Student: The target is a HIT domain-containing protein from Pseudomonadota, or possibly one domain of it: MQVDCPLCQIDRAKLVWQDERCSVIRVDDAAHPGFCRVVWRDHVAEMTDLAAADRRHLMDVVFATEAALRQLMQPAKINLASFGNMVPHLHWHVIPRFADDRHFPESVWGPAQREGVAHPGPDTAVLARAVQAALDAR

The starting binder is a nanobody, numbered sequentially along its chain: QVQLVESGGGLVQSGDSLRLSCTASGRSISNLSMGWYRQAPGKRRELVADISKRGRTIYADSVKGRFTISRDNTKDTVYLQMNSLKPEDTAVYYCNALVARTFEEYWGKGTQVTVSS

Predicted complex (target, then binder):
């Protein structure tokens, strides 16, 4: 655990779903409702620092989050990305995208293309339920 | 098809307890996520509690610590134990079944819970 890392301790107000190895959290981005991060529990920098079983589990949770958001929001696309340049604690962005959102077709970190329509996301408990259901389908 | 029938609703006083039941017919609940939603007048329907087919539970923050969801797969029944009831818990409570593989949902007709002060 790194004391100065913002992802070593998850903000409970943003928590969607959690197990003993990782968490799904909401990202507070008014332009992109439903934007989530899947965060590995331990302060680990890279996917290849994980054992194979842990890599599989983390990606299962990423895919469950994608499946849940696809079902609940019907986006034009889901963006999946793992960067870590600012925060080198392993996490994956899971971002619902719409043709009329602020940034489409650019990344959400690129130049705004328009004012955009913010498509409402699900309540936290509803999203948590859908993530768990997607994991159970495995 | 899955048919869901709720029971156990009623009028109670603040601080009382109630236990809601939801019995499924048409298929076993063993492969379903079972949940309770509620809707108060003038408000959106909200998820109150869910129990996955593997037994993991989810609770809305407003009921955590007071409500407990459980399931009995041999009776195809899910329960919501509601303790320390408040007037804010007044709502129609709906049972919901979710098919994990397809996200297909089934809804009960609801049961009224009224908590007087």
């Amino acid at each position: 655990m790194q004391v100065d890392c913002p992802l070593c301790q998850i903000d409970r107000a943003k928590l969607v779903w959690q197990d003993e190895r990782c968490s799904v959290i909401r990202v507070d981005d008014a332009a992109h409702p439903g934007f989530c991060r899947v965060v590995w529990r331990d302060h680990v920098a890279e996917m290849t620092d994980l054992a194979a079983a842990d890599r599989r589990h983390l990606m299962d949770v990423v895919f469950a989050t994608e499946a849940a958001l696809r079902q609940l929001m019907q986006p034009a696309k889901i963006n999946l990305a793992s960067f870590g340049n600012m925060v080198p604690h392993l996490h994956w962005h899971v971002i619902p995208r719409f043709a009329d959102d602020r940034h489409f077709p650019e990344s959400v970190w690129g130049p705004a293309q328009r004012e955009g329509v913010a498509h409402p996301g699900p309540d936290t408990a509803v999203l948590a339920r859908a993530v768990q259901a997607a994991l159970d389908a495995r | 098809q899955v048919q869901l029938v709720e029971s156990g609703g009623g009028l109670v006083q603040s601080g009382d307890s109630l236990r809601l039941s939801c019995t499924a017919s048409g298929r076993s609940i063993s492969n379903l996520s079972m949940g309770w939603y509620r809707q108060a007048p003038g408000k959106r329907r909200e998820l109150v509690a869910d129990i996955s087919k593997r037994g993991r539970t989810i609770y809305a923050d407003s009921v955590k610590g007071r409500f407990t969801i459980s399931r009995d797969n041999t009776k195809d029944t899910v329960y919501l134990q509601m303790n320390s009831l408040k007037p804010e818990d007044t709502a129609v409570y709906y049972c919901n079944a979710l098919v994990a593989r397809t996200f297909e949902e089934y809804w009960g007709k609801g049961t009224q819970v009224t908590v007087s002060s």

How does it sit?

Tutor: The structures and binding outcomes here all come from prediction, not measurement. The nanobody lies along a target helix bearing R129. Binder residues D50 and E105 form salt bridges with that arginine, Y37 and N96 hydrogen bond to it, and L47, I58 and L98 pack against it. In CDR2, K53 and R54 meet the target's D136, while R56 reaches its Q18 and Q132. In CDR3, A100 and F103 rest on target alanines.

Student: The first round changes S to K at position 52 and L to D at position 98. S52 grazes the target's Q132 and D136, and L98 packs against R129. Does the pair undermine what the parent, our best design so far, does well?

Tutor: Yes, it is predicted to undermine it badly, so the parent stays. No reliable pose emerges. Lysine may crowd position 52, or aspartate may remove useful nonpolar packing at 98, but this round cannot separate them.

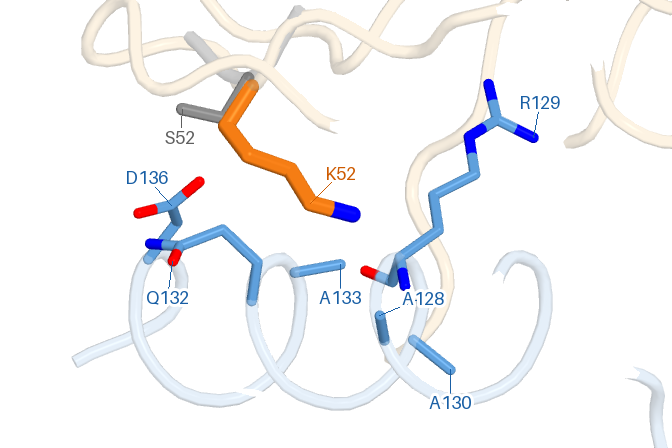
S to K at position 52, laid onto the parent's pose near target residues R129, Q132 and D136, with the old side chain gray, the new one orange and the target blue. Only one of the repeated predictions is pictured each time, with dashes for its possible hydrogen bonds; the text counts only contacts that most of the models share.

Student: Next is E to K at position 104, in CDR3, where the glutamate has no steady target contact. What happens to complex formation?

Tutor: It is predicted to be favoured, and K104 joins the parent. The lysine has no steady contact either, so contacts don't explain the gain. Reversing the charge might affect the loop or longer-range electrostatics.

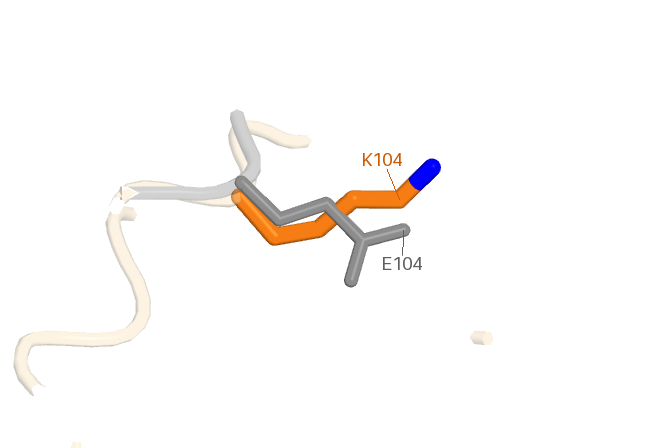
E to K at position 104, with no target residue close enough to be drawn.

Student: Now R to Y at position 54, with A to P at position 100. R54 packs on the target's D136 and forms a salt bridge with it, while A100 lies against A133 and A137. Any binding penalty?

Tutor: None; the prediction is a bonus, and both changes carry forward. Y54 packs on D136 without the salt bridge, and P100 touches the same alanines. Tyrosine offers a broad surface and proline may stiffen CDR3, but neither can take the credit alone.

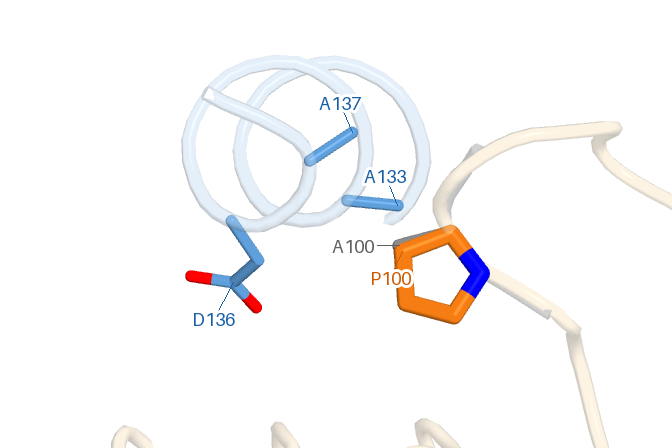
A to P at position 100, beside target residues A133, D136 and A137.

Student: Does E to D at position 105 leave binding unchanged? The glutamate forms a salt bridge with the target's R129.

Tutor: No, predicted binding drops sharply, and we keep E105. The variant has no dependable placement. Aspartate retains the charge but is a carbon shorter, so it may fit poorly into this parent's network around R129.

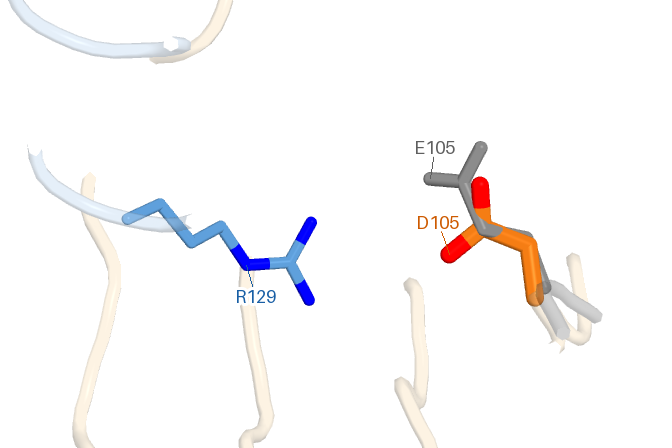
E to D at position 105, beside the target's R129.

Student: Take S to T at position 33, in CDR1. The serine only brushes the target's R129, A133 and D136. Is that a stronger or a weaker candidate?

Tutor: Much weaker, by the prediction, so serine stays. The complex no longer takes a clear shape. Threonine keeps the hydroxyl but adds a methyl branch, which suggests there is little spare room against the helix.

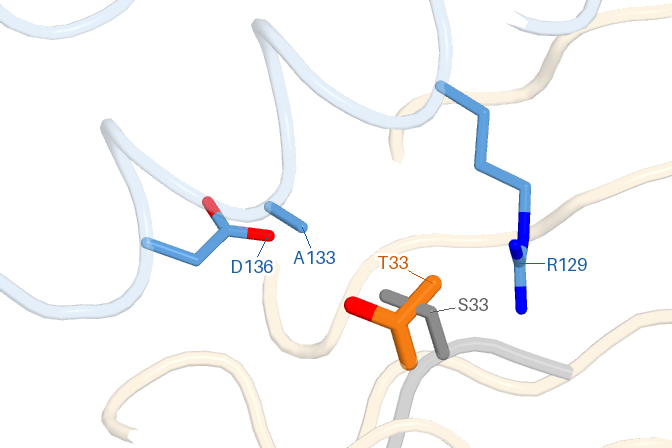
S to T at position 33, near target residues R129, A133 and D136.

Student: Does L to F at position 98 reduce the binder's hold? That is the leucine lying against the target's R129.

Tutor: Yes, the modelled hold is greatly reduced, and the change is dropped. No convincing pose remains. Phenylalanine is also hydrophobic, but its rigid ring may not fit where leucine does. Both variants replacing L98 fare poorly, though the earlier one also changes position 52.

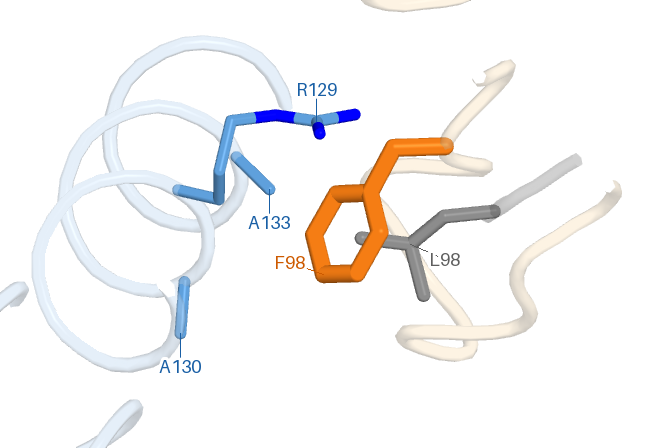
L to F at position 98, near target residues R129, A130 and A133.

Student: What about A to H at position 97? The alanine makes only glancing contact with the target's R129. Does that undermine the parent?

Tutor: Yes, severely in the prediction, so A97 remains. The binder cannot be placed with confidence. Histidine's much larger side chain might disturb the base of CDR3, between N96 and L98, which both contact R129.

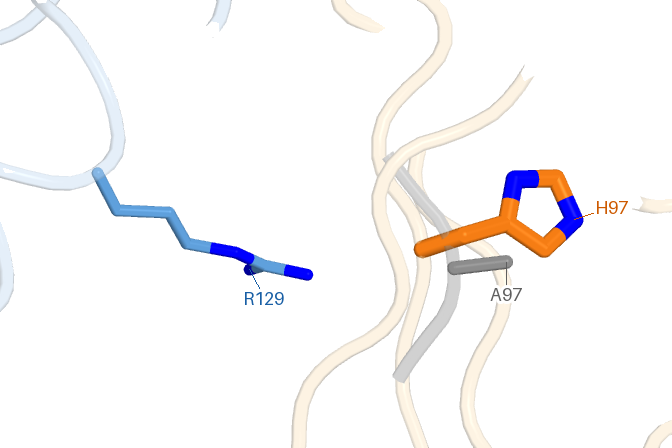
A to H at position 97, laid onto the parent's pose near the target's R129.

Student: Then comes N to F at position 96, where asparagine hydrogen bonds to the target's R129. What is the outlook for complex formation?

Tutor: It is predicted to be strongly disfavoured, and the parent stands. The docking becomes uncertain. Phenylalanine adds bulk and lacks asparagine's oxygen for accepting that hydrogen bond, and either could matter.

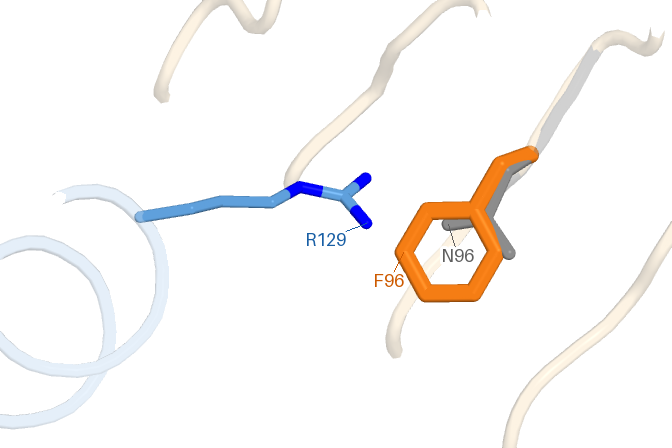
N to F at position 96, laid onto the parent's pose beside the target's R129.

Student: I58 packs against the target's A125, A128 and R129. Any penalty from I to D at position 58?

Tutor: Yes, a large predicted penalty, so isoleucine is retained. No trustworthy pose appears. Those alanines present a nonpolar patch, and covering it with a carboxylate probably costs both packing and hydration, even with an arginine nearby.

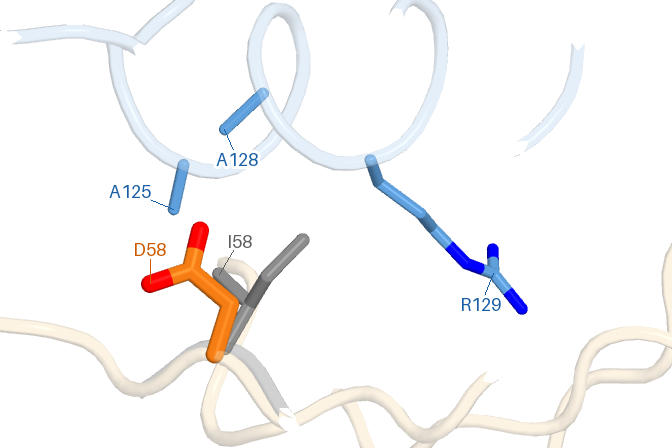
I to D at position 58, laid onto the parent's pose near target residues A125, A128 and R129.

Student: F103 rests on the target's Q71 and A130. Does F to T at position 103 leave binding as it is?

Tutor: No, computed binding falls a long way, and F103 stays. The variant finds no settled position. The ring spans residues from separate helical stretches, and a small polar threonine probably cannot cover that surface.

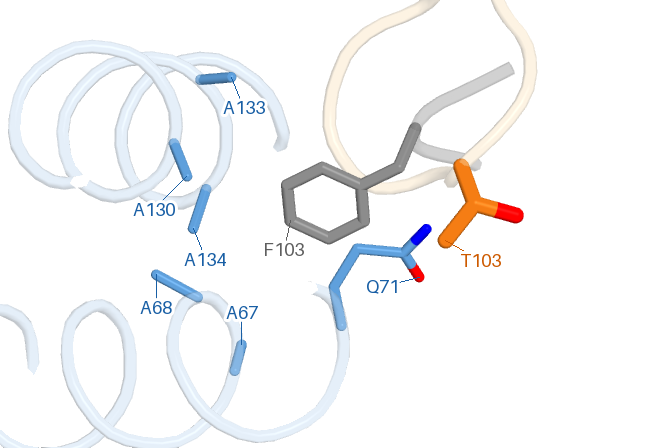
F to T at position 103, laid onto the parent's pose near target residues A67, Q71, A130 and A133.

Student: And F to L at position 103, replacing the same ring against Q71 and A130? Stronger or weaker?

Tutor: Far weaker, the prediction suggests, and the parent is unchanged. Again the pose is unreliable. With leucine and threonine both faring poorly, hydrophobicity alone seems insufficient, and the ring's size or flat shape probably matters.

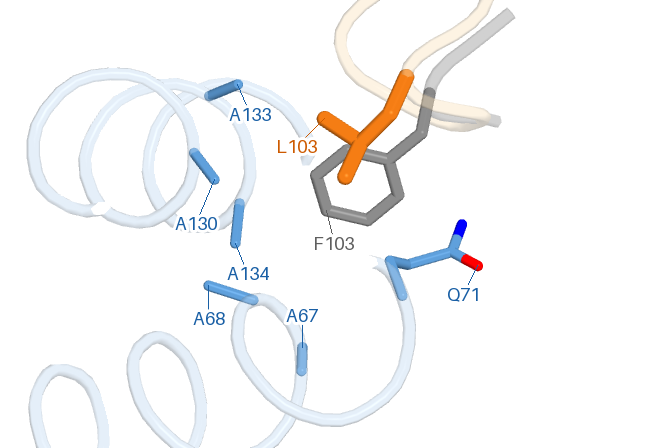
F to L at position 103, near target residues A67, Q71, A130 and A133.

Student: Now S to G at position 52, removing the side chain that skims the target's Q132 and D136. Does it loosen the hold?

Tutor: No, the predicted hold becomes firmer, and G52 enters the parent. Glycine just grazes D136, while the binder's F103 gains packing on the target's A67. Less bulk or a freer backbone may let the nanobody settle better. That would fit the poor result with lysine here, although it doesn't prove lysine responsible.

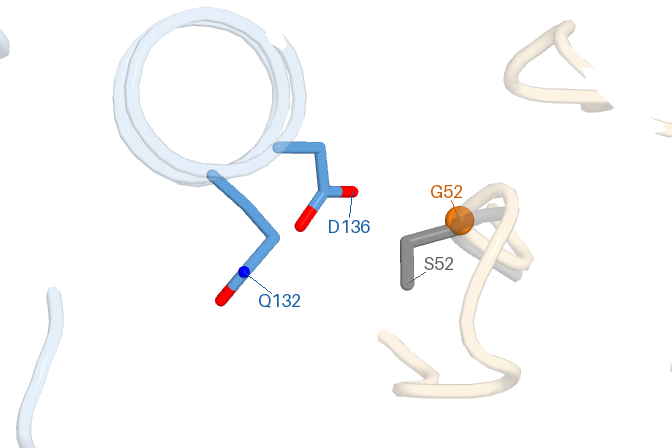
S to G at position 52, near target residues Q132 and D136.

Student: D50 packs against the target's R129 and forms a salt bridge with it. Does D to Q at position 50 undermine the parent?

Tutor: Yes, the prediction is far worse, so this change is discarded. There is no well-defined complex. Glutamine is longer and uncharged, so it may crowd the arginine while offering no charge attraction in return.

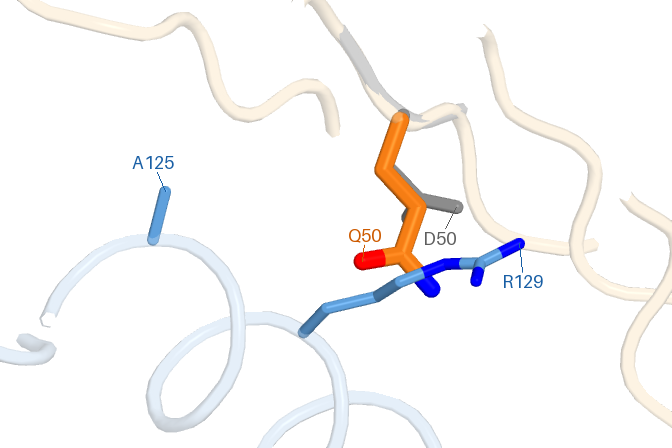
D to Q at position 50, laid onto the parent's pose near target residues A125 and R129.

Student: How does N to E at position 96 affect complex formation? It replaces the asparagine that hydrogen bonds to the target's R129.

Tutor: Formation is predicted to be heavily disfavoured, and N96 is kept. No credible pose results. Glutamate could in principle pair with arginine, but it is longer and brings another charge near the binder's D50 and E105. Taken with phenylalanine, this suggests the site wants a compact, neutral hydrogen bond partner.

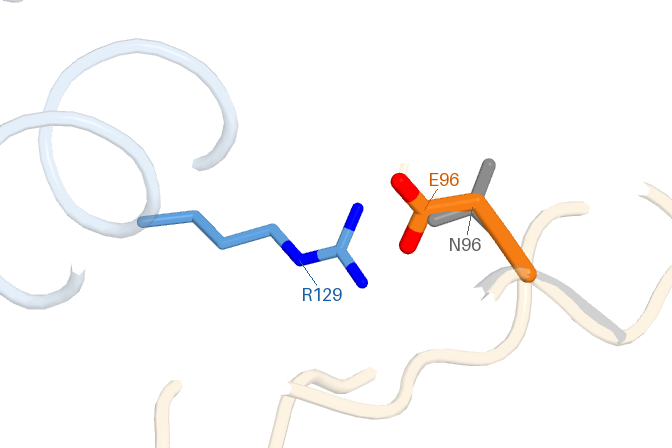
N to E at position 96, laid onto the parent's pose beside the target's R129.

Student: Is there a binding penalty for S to Q at position 33? The serine still lightly touches the target's R129, A133 and D136.

Tutor: Yes, a steep one is predicted, and S33 stays. The binder's placement is again uncertain. Threonine and glutamine can both hydrogen bond, but both are larger than serine, so limited space is the likely explanation.

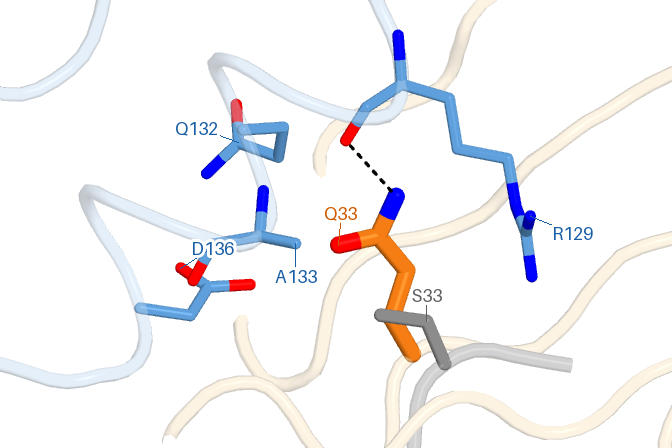
S to Q at position 33, near target residues R129, Q132, A133 and D136.

Student: Does D to G at position 50 leave binding unchanged? The aspartate has its packing and salt bridge with the target's R129.

Tutor: No, predicted binding goes up, and this becomes the parent. G50 hardly touches R129, and the binder's Y37 hydrogen bond and E105 salt bridge to that arginine disappear too. Instead, the binder's S33 hydrogen bonds to it through both backbone and side chain. Glycine probably opens room for R129 to shift, which glutamine would not. The lost salt bridge alone therefore seems unlikely to explain the glutamine result.

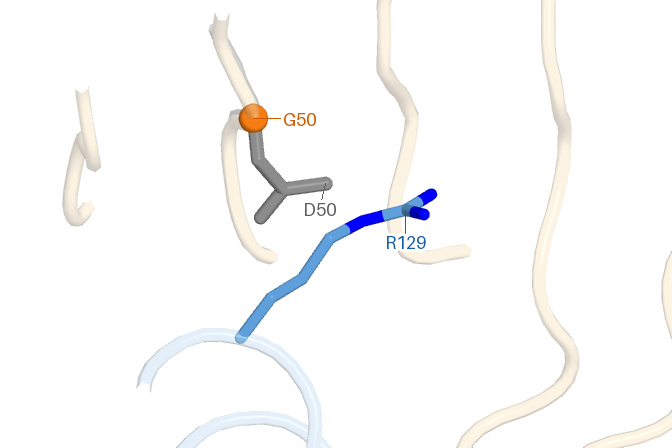
D to G at position 50, beside the target's R129.

Student: Which design comes out best overall?

Tutor: That one, carrying G50, G52, Y54, P100 and K104. It is predicted to bind far better than the start, with a confidently modelled interface. Its sequence is: QVQLVESGGGLVQSGDSLRLSCTASGRSISNLSMGWYRQAPGKRRELVAGIGKYGRTIYADSVKGRFTISRDNTKDTVYLQMNSLKPEDTAVYYCNALVPRTFKEYWGKGTQVTVSS

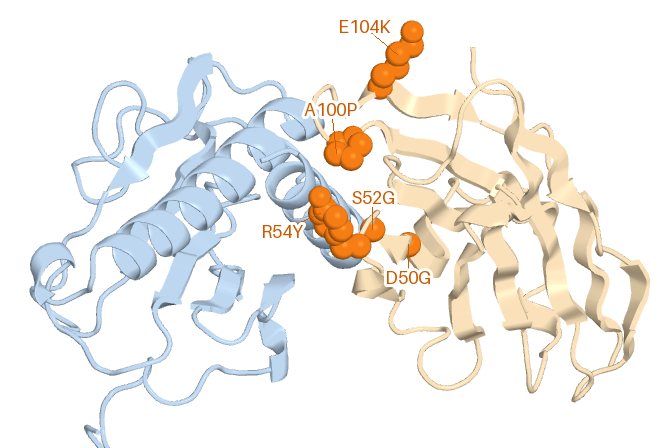
The whole final complex, with the target pale blue, the binder pale orange and the side chains that differ from the start as orange spheres.

Student: So what does this target want from a binder?

Tutor: The predictions favour a close fit around the target's R129. On the binder, that means small, polar S33 and N96 for hydrogen bonds, aliphatic L47, I58 and L98 for packing, and glycines at 50 and 52, probably for room. They favour aromatic F103 against the target's A67, Q71 and A130.

Around the edge, the best model has the binder's K53 and Y54 on D136, P100 on A133 and A137, R56 on Q18 and Q132, and R44 in a salt bridge with D123. These contacts are not tested individually. K104 helps in the prediction without any steady contact.

The predictions argue against larger side chains at binder positions 33, 96 and 97, glutamine at 50, aspartate at 58, a ring at 98 and losing the ring at 103. Shortening E105 also fares badly while its salt bridge is present. Above all, they favour fit over simply surrounding the arginine with acids, since the best design holds R129 with no salt bridge at all.